The target is an Ecp2 effector protein-like domain-containing protein from Neoarthrinium moseri: MFRFTTLLTLFPVALAATCANTLPVTGMVCHDFTQSDGTMSAILVNHDRQVVDGMPWKSRNATAQDSTNPVPEPFDVNVCNDSTFVRNNPPNVPSVADCRGVMEWARSNKVAWLLDKHDLASRVFLPLVTSGQCVFAAGSDGGGIPEYGIYFGNQDIADLVEFSIRDHTVNNGVATSGCMKCQTMSTNLGIDWTPACWTMQNV

The starting binder is a 116-residue nanobody: QVQLVESGGGLVRTGGSLRLSCAASGSDVDIFITKWYRQAPGLQREWIATIKSPRRTYYASSVEGRFTGSRENEETVYLYLNNLEPEDTAVYYCEVRLYSTGRNYWGQGTQVTVSS

Folding the sequences together gives this model.
Amino acid sequence: MFRFTTLLTLFPVALAATCANTLPVTGMVCHDFTQSDGTMSAILVNHDRQVVDGMPWKSRNATAQDSTNPVPEPFDVNVCNDSTFVRNNPPNVPSVADCRGVMEWARSNKVAWLLDKHDLASRVFLPLVTSGQCVFAAGSDGGGIPEYGIYFGNQDIADLVEFSIRDHTVNNGVATSGCMKCQTMSTNLGIDWTPACWTMQNV
Amino acid sequence: QVQLVESGGGLVRTGGSLRLSCAASGSDVDIFITKWYRQAPGLQREWIATIKSPRRTYYASSVEGRFTGSRENEETVYLYLNNLEPEDTAVYYCEVRLYSTGRNYWGQGTQVTVSS
Repeated sequence: MFRFTTLLTLFPVALAATCANTLPVTGMVCHDFTQSDGTMSAILVNHDRQVVDGMPWKSRNATAQDSTNPVPEPFDVNVCNDSTFVRNNPPNVPSVADCRGVMEWARSNKVAWLLDKHDLASRVFLPLVTSGQCVFAAGSDGGGIPEYGIYFGNQDIADLVEFSIRDHTVNNGVATSGCMKCQTMSTNLGIDWTPACWTMQNV
Repeated sequence: QVQLVESGGGLVRTGGSLRLSCAASGSDVDIFITKWYRQAPGLQREWIATIKSPRRTYYASSVEGRFTGSRENEETVYLYLNNLEPEDTAVYYCEVRLYSTGRNYWGQGTQVTVSS
């Protein structure tokens, strides 16, 4: 009884929960993460495209900024407008539970990514956040490629996953894609907004 | 040149309500996202709300359920302050990012004073 019960308990928890039990993926860093309901997840996050400085929205023009009263950085990075949504029906659909891991990690971690012109020209969606079998990936719409790339923010991802789960779940699975306009940098003519697309799909 | 003006502050009693306004003026103003902050004397500026679109609004736990933001039009965002408490006394600031510039702009603030 004791050994059998102990083995069963260890089996589900050990398989579900840790970066120690997660195979490495090139360009991704694994984070052990506890969701709001206590669920433990191993979250793979694109590290290679993360940005910390030089983002156009962090420039606070002197017309309004008081340097003697510093402002705490907001947790959310929002650089995309509202998206279209398409419900997809692939052979393998990630579970809502896995996609909730993506949503909650993205909601809880201030991150911006920059997909450069080479990423966008590849016409392959680049994974940004993965939890279990659920991958959120981003790329171009197949049109013109902005010279300075396209930004994506953590709160943009969190919202897209939340709305996908809420509006497009079928039988506890959800697979979606969409397009929106996201901010890009322009050094000569101000700031541009360019089409960007995303997918939420099985690994 | 882009200018932001907060208005609608004032003196109210505990339990009262106010509507704050954040209005952008200048050429080609179209607000992408608005953030509201407040600052009491001697304290650090505190984030309280973000308004992006009807489904994408976020609030600090200290004001959630009492404060509601909405976009009125391309140039103007409101913040409705309900069930005000003396602890809500502060200067309220908006920060907007415009589609045209992709940059953040601050207003000069509007005073809210809640008396007991």

The site combines target loops bearing Trp57 and Asp76 through Asp82, a helical face with Asp156, Asp159 and Phe163, and strand residues Gln183 and Trp193. Numbering runs sequentially along each chain, with no antibody scheme. All structures and binding outcomes here are computed, not measured.

Each candidate is made from the reference, the best design so far, and compared with it. Edits are always in the binder, and the residues they contact belong to the target.

What does Phe32Gln + Thr50His + Arg97Asn + Arg103Tyr do? In CDR1, Phe32 rests against target Asn78 through Asn81 and Trp193. In CDR3, Arg97 meets target Trp57 and the Asn78 backbone. Thr50 (CDR2) and Arg103 (CDR3) only graze the site.

Predicted binding is much weaker, and the candidate cannot be placed reliably. Losing the Phe32 ring and the reach of Arg97 may remove important packing.

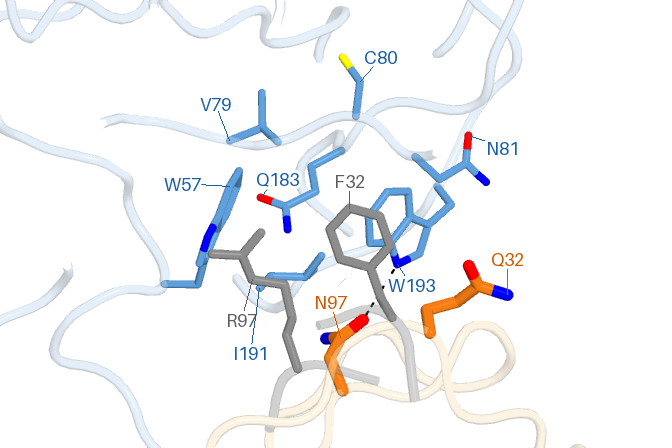
Phe32Gln and Arg97Asn near target Trp57, Val79 and Trp193, with old side chains gray, new ones orange and target residues blue. Each close-up shows one of several predicted models, with close polar atoms joined by dashes; the discussion ignores those that don't recur across predictions.

How does Ile33Gln + Asn104Asp fare? Ile33 in CDR1 lies against target Asn78, and Asn104 in CDR3 hydrogen-bonds to the Trp57 backbone.

Predicted binding is stronger, and this becomes the reference. Gln33 hydrogen-bonds to target Asn78, while Asp104 forms a salt bridge with Lys58 and bonds through its backbone to Trp57 and Ser59. Binder Lys35 and Thr50 also gain hydrogen bonds to target Asp76. Pairing amide with amide and acid with base plausibly helps, though neither edit is isolated.

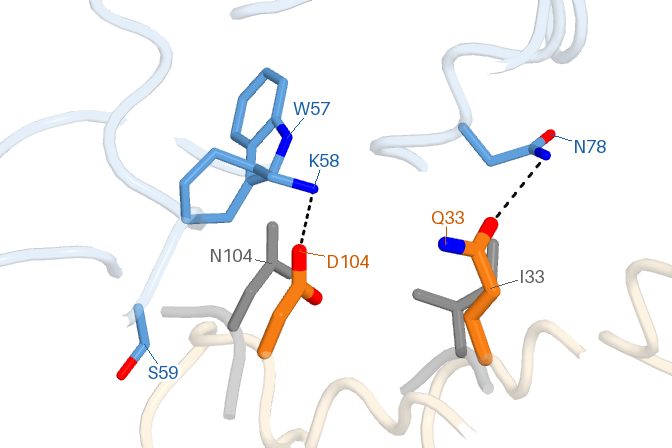
Asn104Asp and Ile33Gln with target Trp57, Lys58, Ser59 and Asn78.

What follows from Tyr58Arg + Tyr99Ala? Tyr58 in CDR2 touches target Gln155 and hydrogen-bonds to Asp159. Tyr99 in CDR3 leans on target Trp193 and bonds to it through its own backbone.

The pair gives far weaker predicted binding, with no dependable arrangement. Alanine keeps a backbone but cannot replace a ring against tryptophan, which is one possible cause.

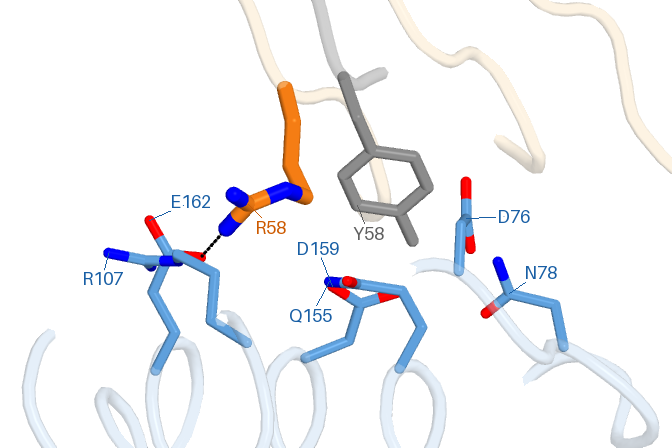
Tyr58Arg near target Arg107, Gln155 and Asp159.

What about Thr50Pro + Arg55Asn, both in CDR2? Thr50 hydrogen-bonds to target Asp76, while Arg55 lies on Phe163 and pairs with Asp167.

Binding is predicted to be much weaker, and the binder's position is uncertain. Proline lacks the hydroxyl and may distort the backbone, while asparagine gives up arginine's length and charge.

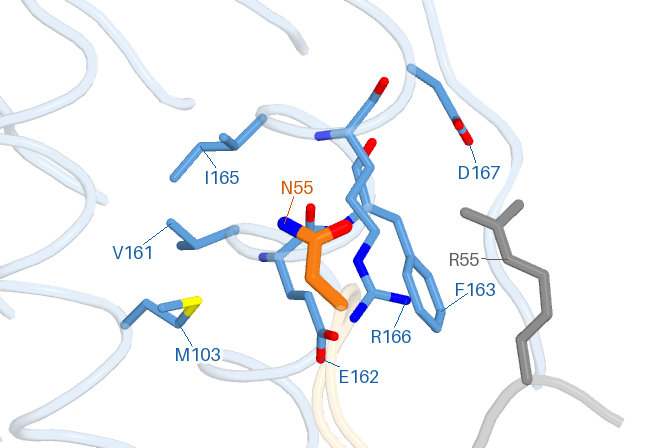
Arg55Asn, laid onto the reference pose, near target Phe163, Arg166 and Asp167.

How does Thr50Glu + Arg56Lys compare? Thr50 bonds to target Asp76. Arg56 in CDR2 forms salt bridges with target Asp82, Asp156 and Asp159, hydrogen-bonds to Asn78 and the Cys80 backbone, and touches Phe163.

Predicted binding is far weaker, with no trustworthy complex to inspect. Glutamate may repel target Asp76, and lysine, although positive, probably cannot reproduce the hydrogen bonds of arginine's broad guanidinium group.

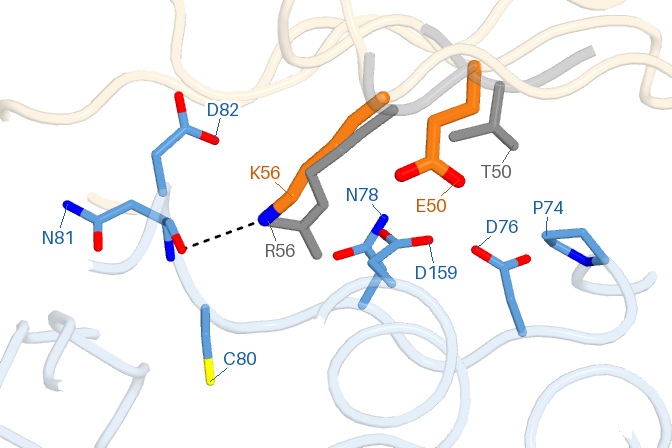
Arg56Lys and Thr50Glu near target Asp76, Asp82 and Asp159.

What happens with Tyr99Phe + Asp104Asn? Tyr99 sits against target Trp193, and Asp104 engages Trp57, Lys58 and Ser59.

This candidate has weaker predicted binding. Phe99 keeps the Trp193 contacts and adds target Asn81, whereas Asn104 holds Ser59 but loses Trp57 and Lys58. Contacts with target Val71, Gln183 and the Asp76 backbone also go. The lost charge seems a likelier cause than the lost hydroxyl.

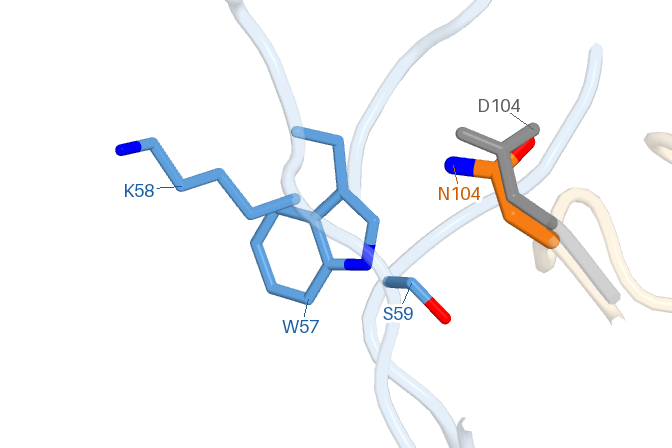
Asp104Asn beside target Trp57, Lys58 and Ser59.

Where does Phe32Tyr + Ser53His + Arg56Val + Asp104Lys lead? Phe32 covers target Val79 and Trp193, Ser53 in CDR2 hydrogen-bonds to Asp82, Arg56 reaches the aspartate cluster, and Asp104 pairs with Lys58.

It leads to much weaker predicted binding and an unresolved placement. Valine cannot pair with acids, and Lys104 may repel target Lys58, so poorer charge matching is a plausible reason.

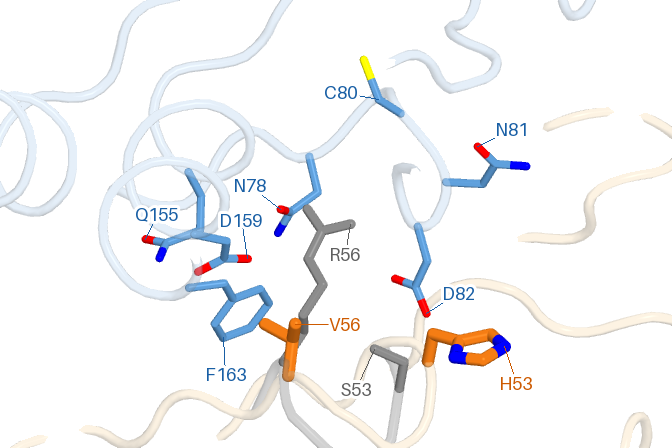
Arg56Val and Ser53His, laid onto the reference pose, near target Asp82, Asp159 and Phe163.

What comes of Glu95Leu + Arg97Glu + Gly102Asn + Asp104Ser, all in CDR3? Glu95 and Asp104 pair with target Lys58. Arg97 contacts Trp57, Asn78 and Gln183, and the Gly102 backbone also bonds to Gln183.

Predicted binding is weaker. The binder shifts, Leu95 and Ser104 make no lasting contact, and Asn102 meets target Gly190. Glu97 lands near target Glu73 and Asp76. That repulsion and the lost Lys58 pairings probably outweigh a new salt bridge from binder Lys35 to Glu73.

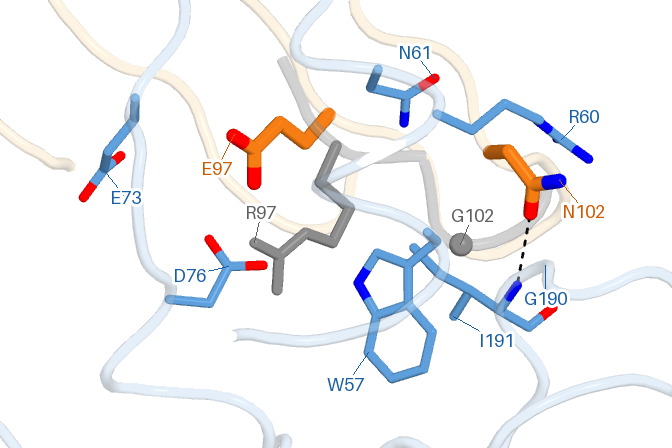
Arg97Glu and Gly102Asn with target Trp57, Glu73, Asp76 and Gly190.

What does Tyr58Val + Gly102Met change? Tyr58 contacts target Gln155 and Asp159, while the Gly102 backbone bonds to Gln183.

Much weaker binding is predicted, without a reliable docking position. Valine may be too short to reach the helix, or methionine may alter the CDR3 loop, but the cause remains open.

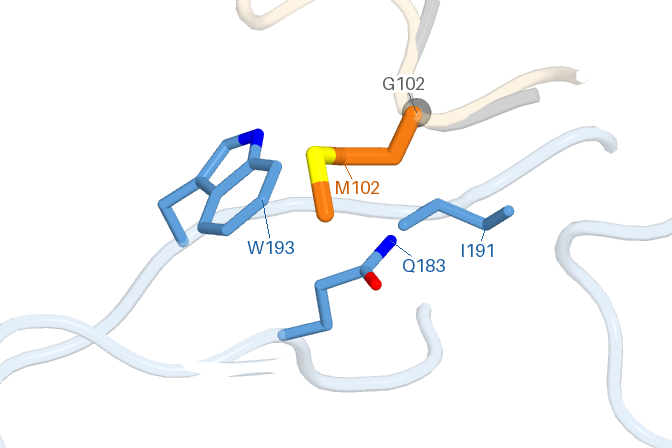
Gly102Met, laid onto the reference pose, near target Gln183, Ile191 and Trp193.

How does Arg56Asn + Asp104Tyr turn out? Arg56 sits among the target's aspartates, and Asp104 faces its Lys58.

Predicted binding turns out far weaker, and the geometry is unsettled. Both replacements are neutral, so salt bridges are presumably lost in separate parts of the interface.

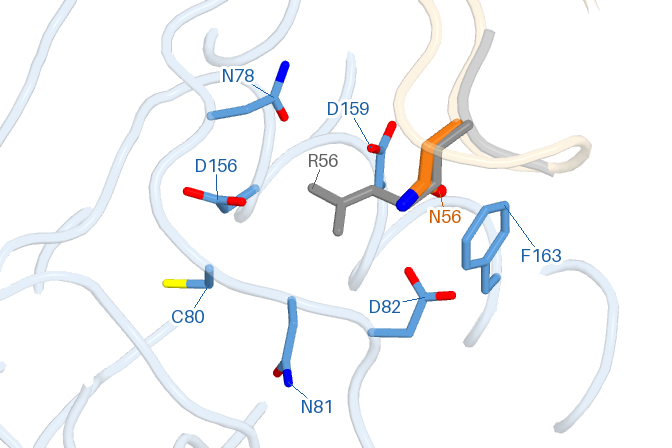
Arg56Asn, laid onto the reference pose, near target Asp82, Asp156 and Asp159.

What is the effect of Gly102Tyr + Asp104Leu? Gly102 bonds to target Gln183, and Asp104 lies along Trp57 through Ser59.

The result is much weaker predicted binding. The binder moves, with Tyr102 against target Ile191 and Leu104 lacking a steady partner. Binder Lys35 and Thr50 lose hydrogen bonds to target Asp76. The new hydrophobic contact apparently cannot repay the polar losses.

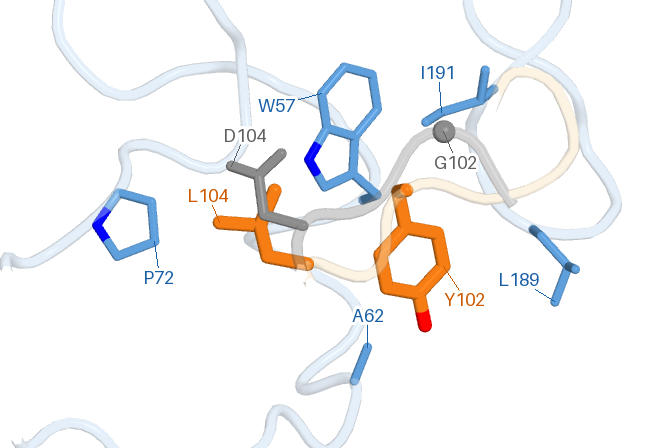
Gly102Tyr and Asp104Leu near target Trp57 and Ile191, with the old binder laid onto the new pose.

What about Phe32Ile + Tyr99Trp + Asp104Glu + Tyr105Asp? Phe32 and Tyr99 both touch target Trp193, Asp104 pairs with Lys58, and Tyr105 in CDR3 brushes Asn61.

Predicted binding is far weaker, and no clear binding mode emerges. Most of these edits keep their chemical class, so shape may matter, although the added charge at binder position 105 could also be responsible.

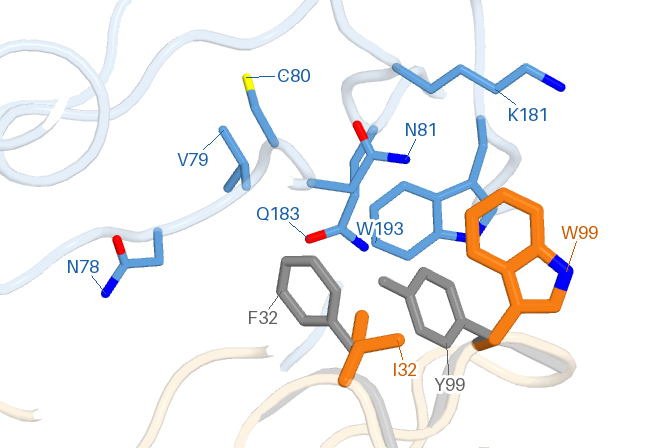
Phe32Ile and Tyr99Trp, laid onto the reference pose, near target Val79, Asn81 and Trp193.

How does Phe32Ser + Arg56Lys fare? Both original residues contact target Asn78 and Cys80, with Phe32 extending to Trp193 and Arg56 to the aspartates.

Binding is expected to be much weaker, and the placement is doubtful. Serine offers little packing surface. Both candidates with Lys56 fare badly, hinting that charge alone is insufficient there, though each carries another edit.

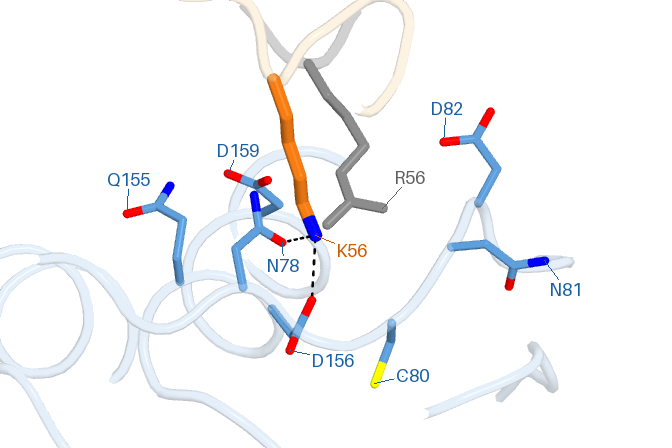
Arg56Lys among target Asn78, Asp82, Asp156 and Asp159.

What happens with Lys52Leu + Thr57Lys + Tyr58Arg + Arg103Val? In CDR2, Lys52 touches target Asn78, bonds to the Cys80 backbone and pairs with Asp156. Thr57 has no steady partner, and Tyr58 contacts Gln155 and Asp159. Arg103 bonds to the target Pro56 backbone.

Predicted binding is stronger, and all four edits enter the reference. Leu52 stays against target Asn78, Lys57 remains free, Arg58 touches Gln155 near the like-charged Arg107, and Val103 skims Ser59. Several polar contacts disappear, including the bridge from binder Arg56 to target Asp82, so the contacts do not explain the gain. Tolerance of Arg58 here points toward Tyr99Ala as the earlier problem, although the surrounding residues differ.

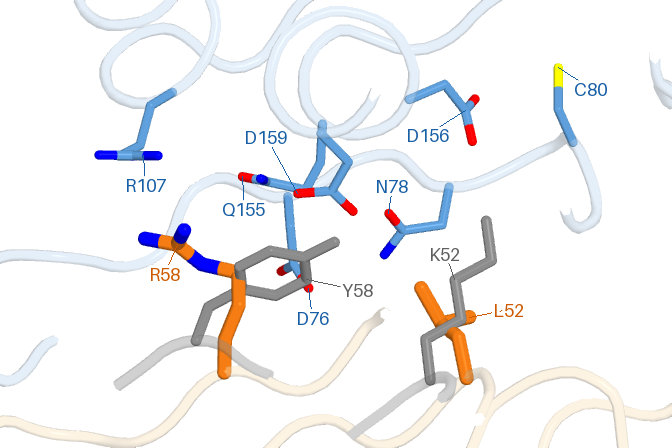
Tyr58Arg and Lys52Leu with target Asn78, Arg107, Gln155 and Asp156.

What follows from Arg55Lys + Arg97Lys + Tyr99Trp + Gly102Met? Arg55 meets target Phe163 and Asp167, close to Arg166. Arg97 rests on Trp57 and Tyr99 on Trp193, while Gly102 now only grazes the target.

The candidate's predicted binding is weaker. Trp99 keeps the Trp193 contacts and adds target Asn81, and Met102 nestles against Trp57, Gln183 and Ile191. However, Lys55 loses the salt bridge and Lys97 disengages, suggesting that the arginines contribute more than the added packing does.

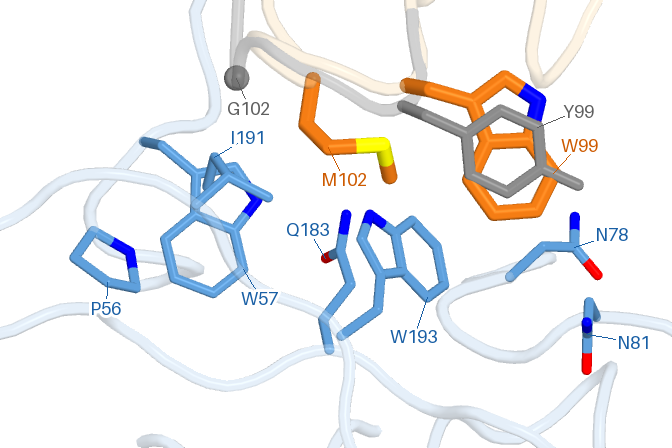
Gly102Met and Tyr99Trp near target Trp57, Gln183, Ile191 and Trp193.

What does Phe32Gly + Gln33His + Tyr99Leu + Asp104Val do? Phe32 and Tyr99 contact target Trp193, Phe32 also covers Asn78 through Cys80, and Gln33 bonds to Asn78. In this reference, Asp104 merely brushes target Arg60.

Predicted binding is much weaker, with no credible placement. Removing both aromatic rings probably strips packing from target Trp193, though the other edits may contribute.

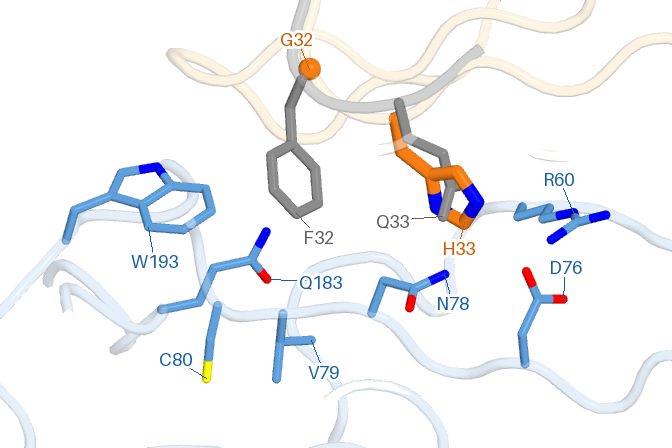
Phe32Gly and Gln33His, laid onto the reference pose, near target Asn78, Val79 and Trp193.

The best design overall carries Ile33Gln + Lys52Leu + Thr57Lys + Tyr58Arg + Arg103Val + Asn104Asp. Its predicted binding is far stronger than that of the starting binder, and its interface is modelled with confidence.

Its sequence is: QVQLVESGGGLVRTGGSLRLSCAASGSDVDIFQTKWYRQAPGLQREWIATILSPRRKRYASSVEGRFTGSRENEETVYLYLNNLEPEDTAVYYCEVRLYSTGVDYWGQGTQVTVSS

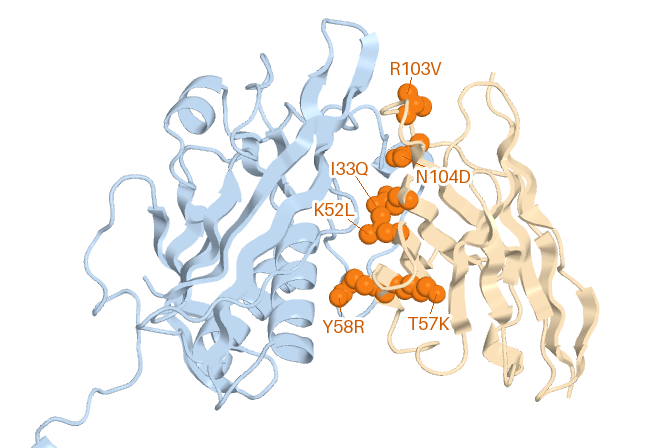
The whole final complex, with the target pale blue, the binder pale orange and side chains that differ from the start as orange spheres.

The predictions favor a binder that combines aromatic packing with well-placed polar groups, although every edit comes in company and so each preference is an inference. Binder Phe32 and an aromatic residue at 99 cover target Trp193 and the loop around Val79. Binder Arg56 serves target Asp156 and Asp159, Arg55 reaches Phe163 and Asp167, and Arg97 lies against Trp57. Around this core, binder Gln33 bonds to target Asn78, Lys35 and Thr50 engage Asp76, and Ser53 meets Asp82.

The predictions also favor binder Glu95 and Asp104 near the target's basic loop, though the pairing varies: in the best design Glu95 bridges to target Arg60 and Asp104 makes little contact. Leucine at binder position 52 and arginine at 58 are accommodated alongside Lys57 and Val103. The changes to avoid are shortening or neutralizing the binder's arginines at 55, 56 and 97, even by a swap to lysine, removing the rings at 32 and 99, replacing Asp104, and placing acids at 50 or 97 near target Asp76.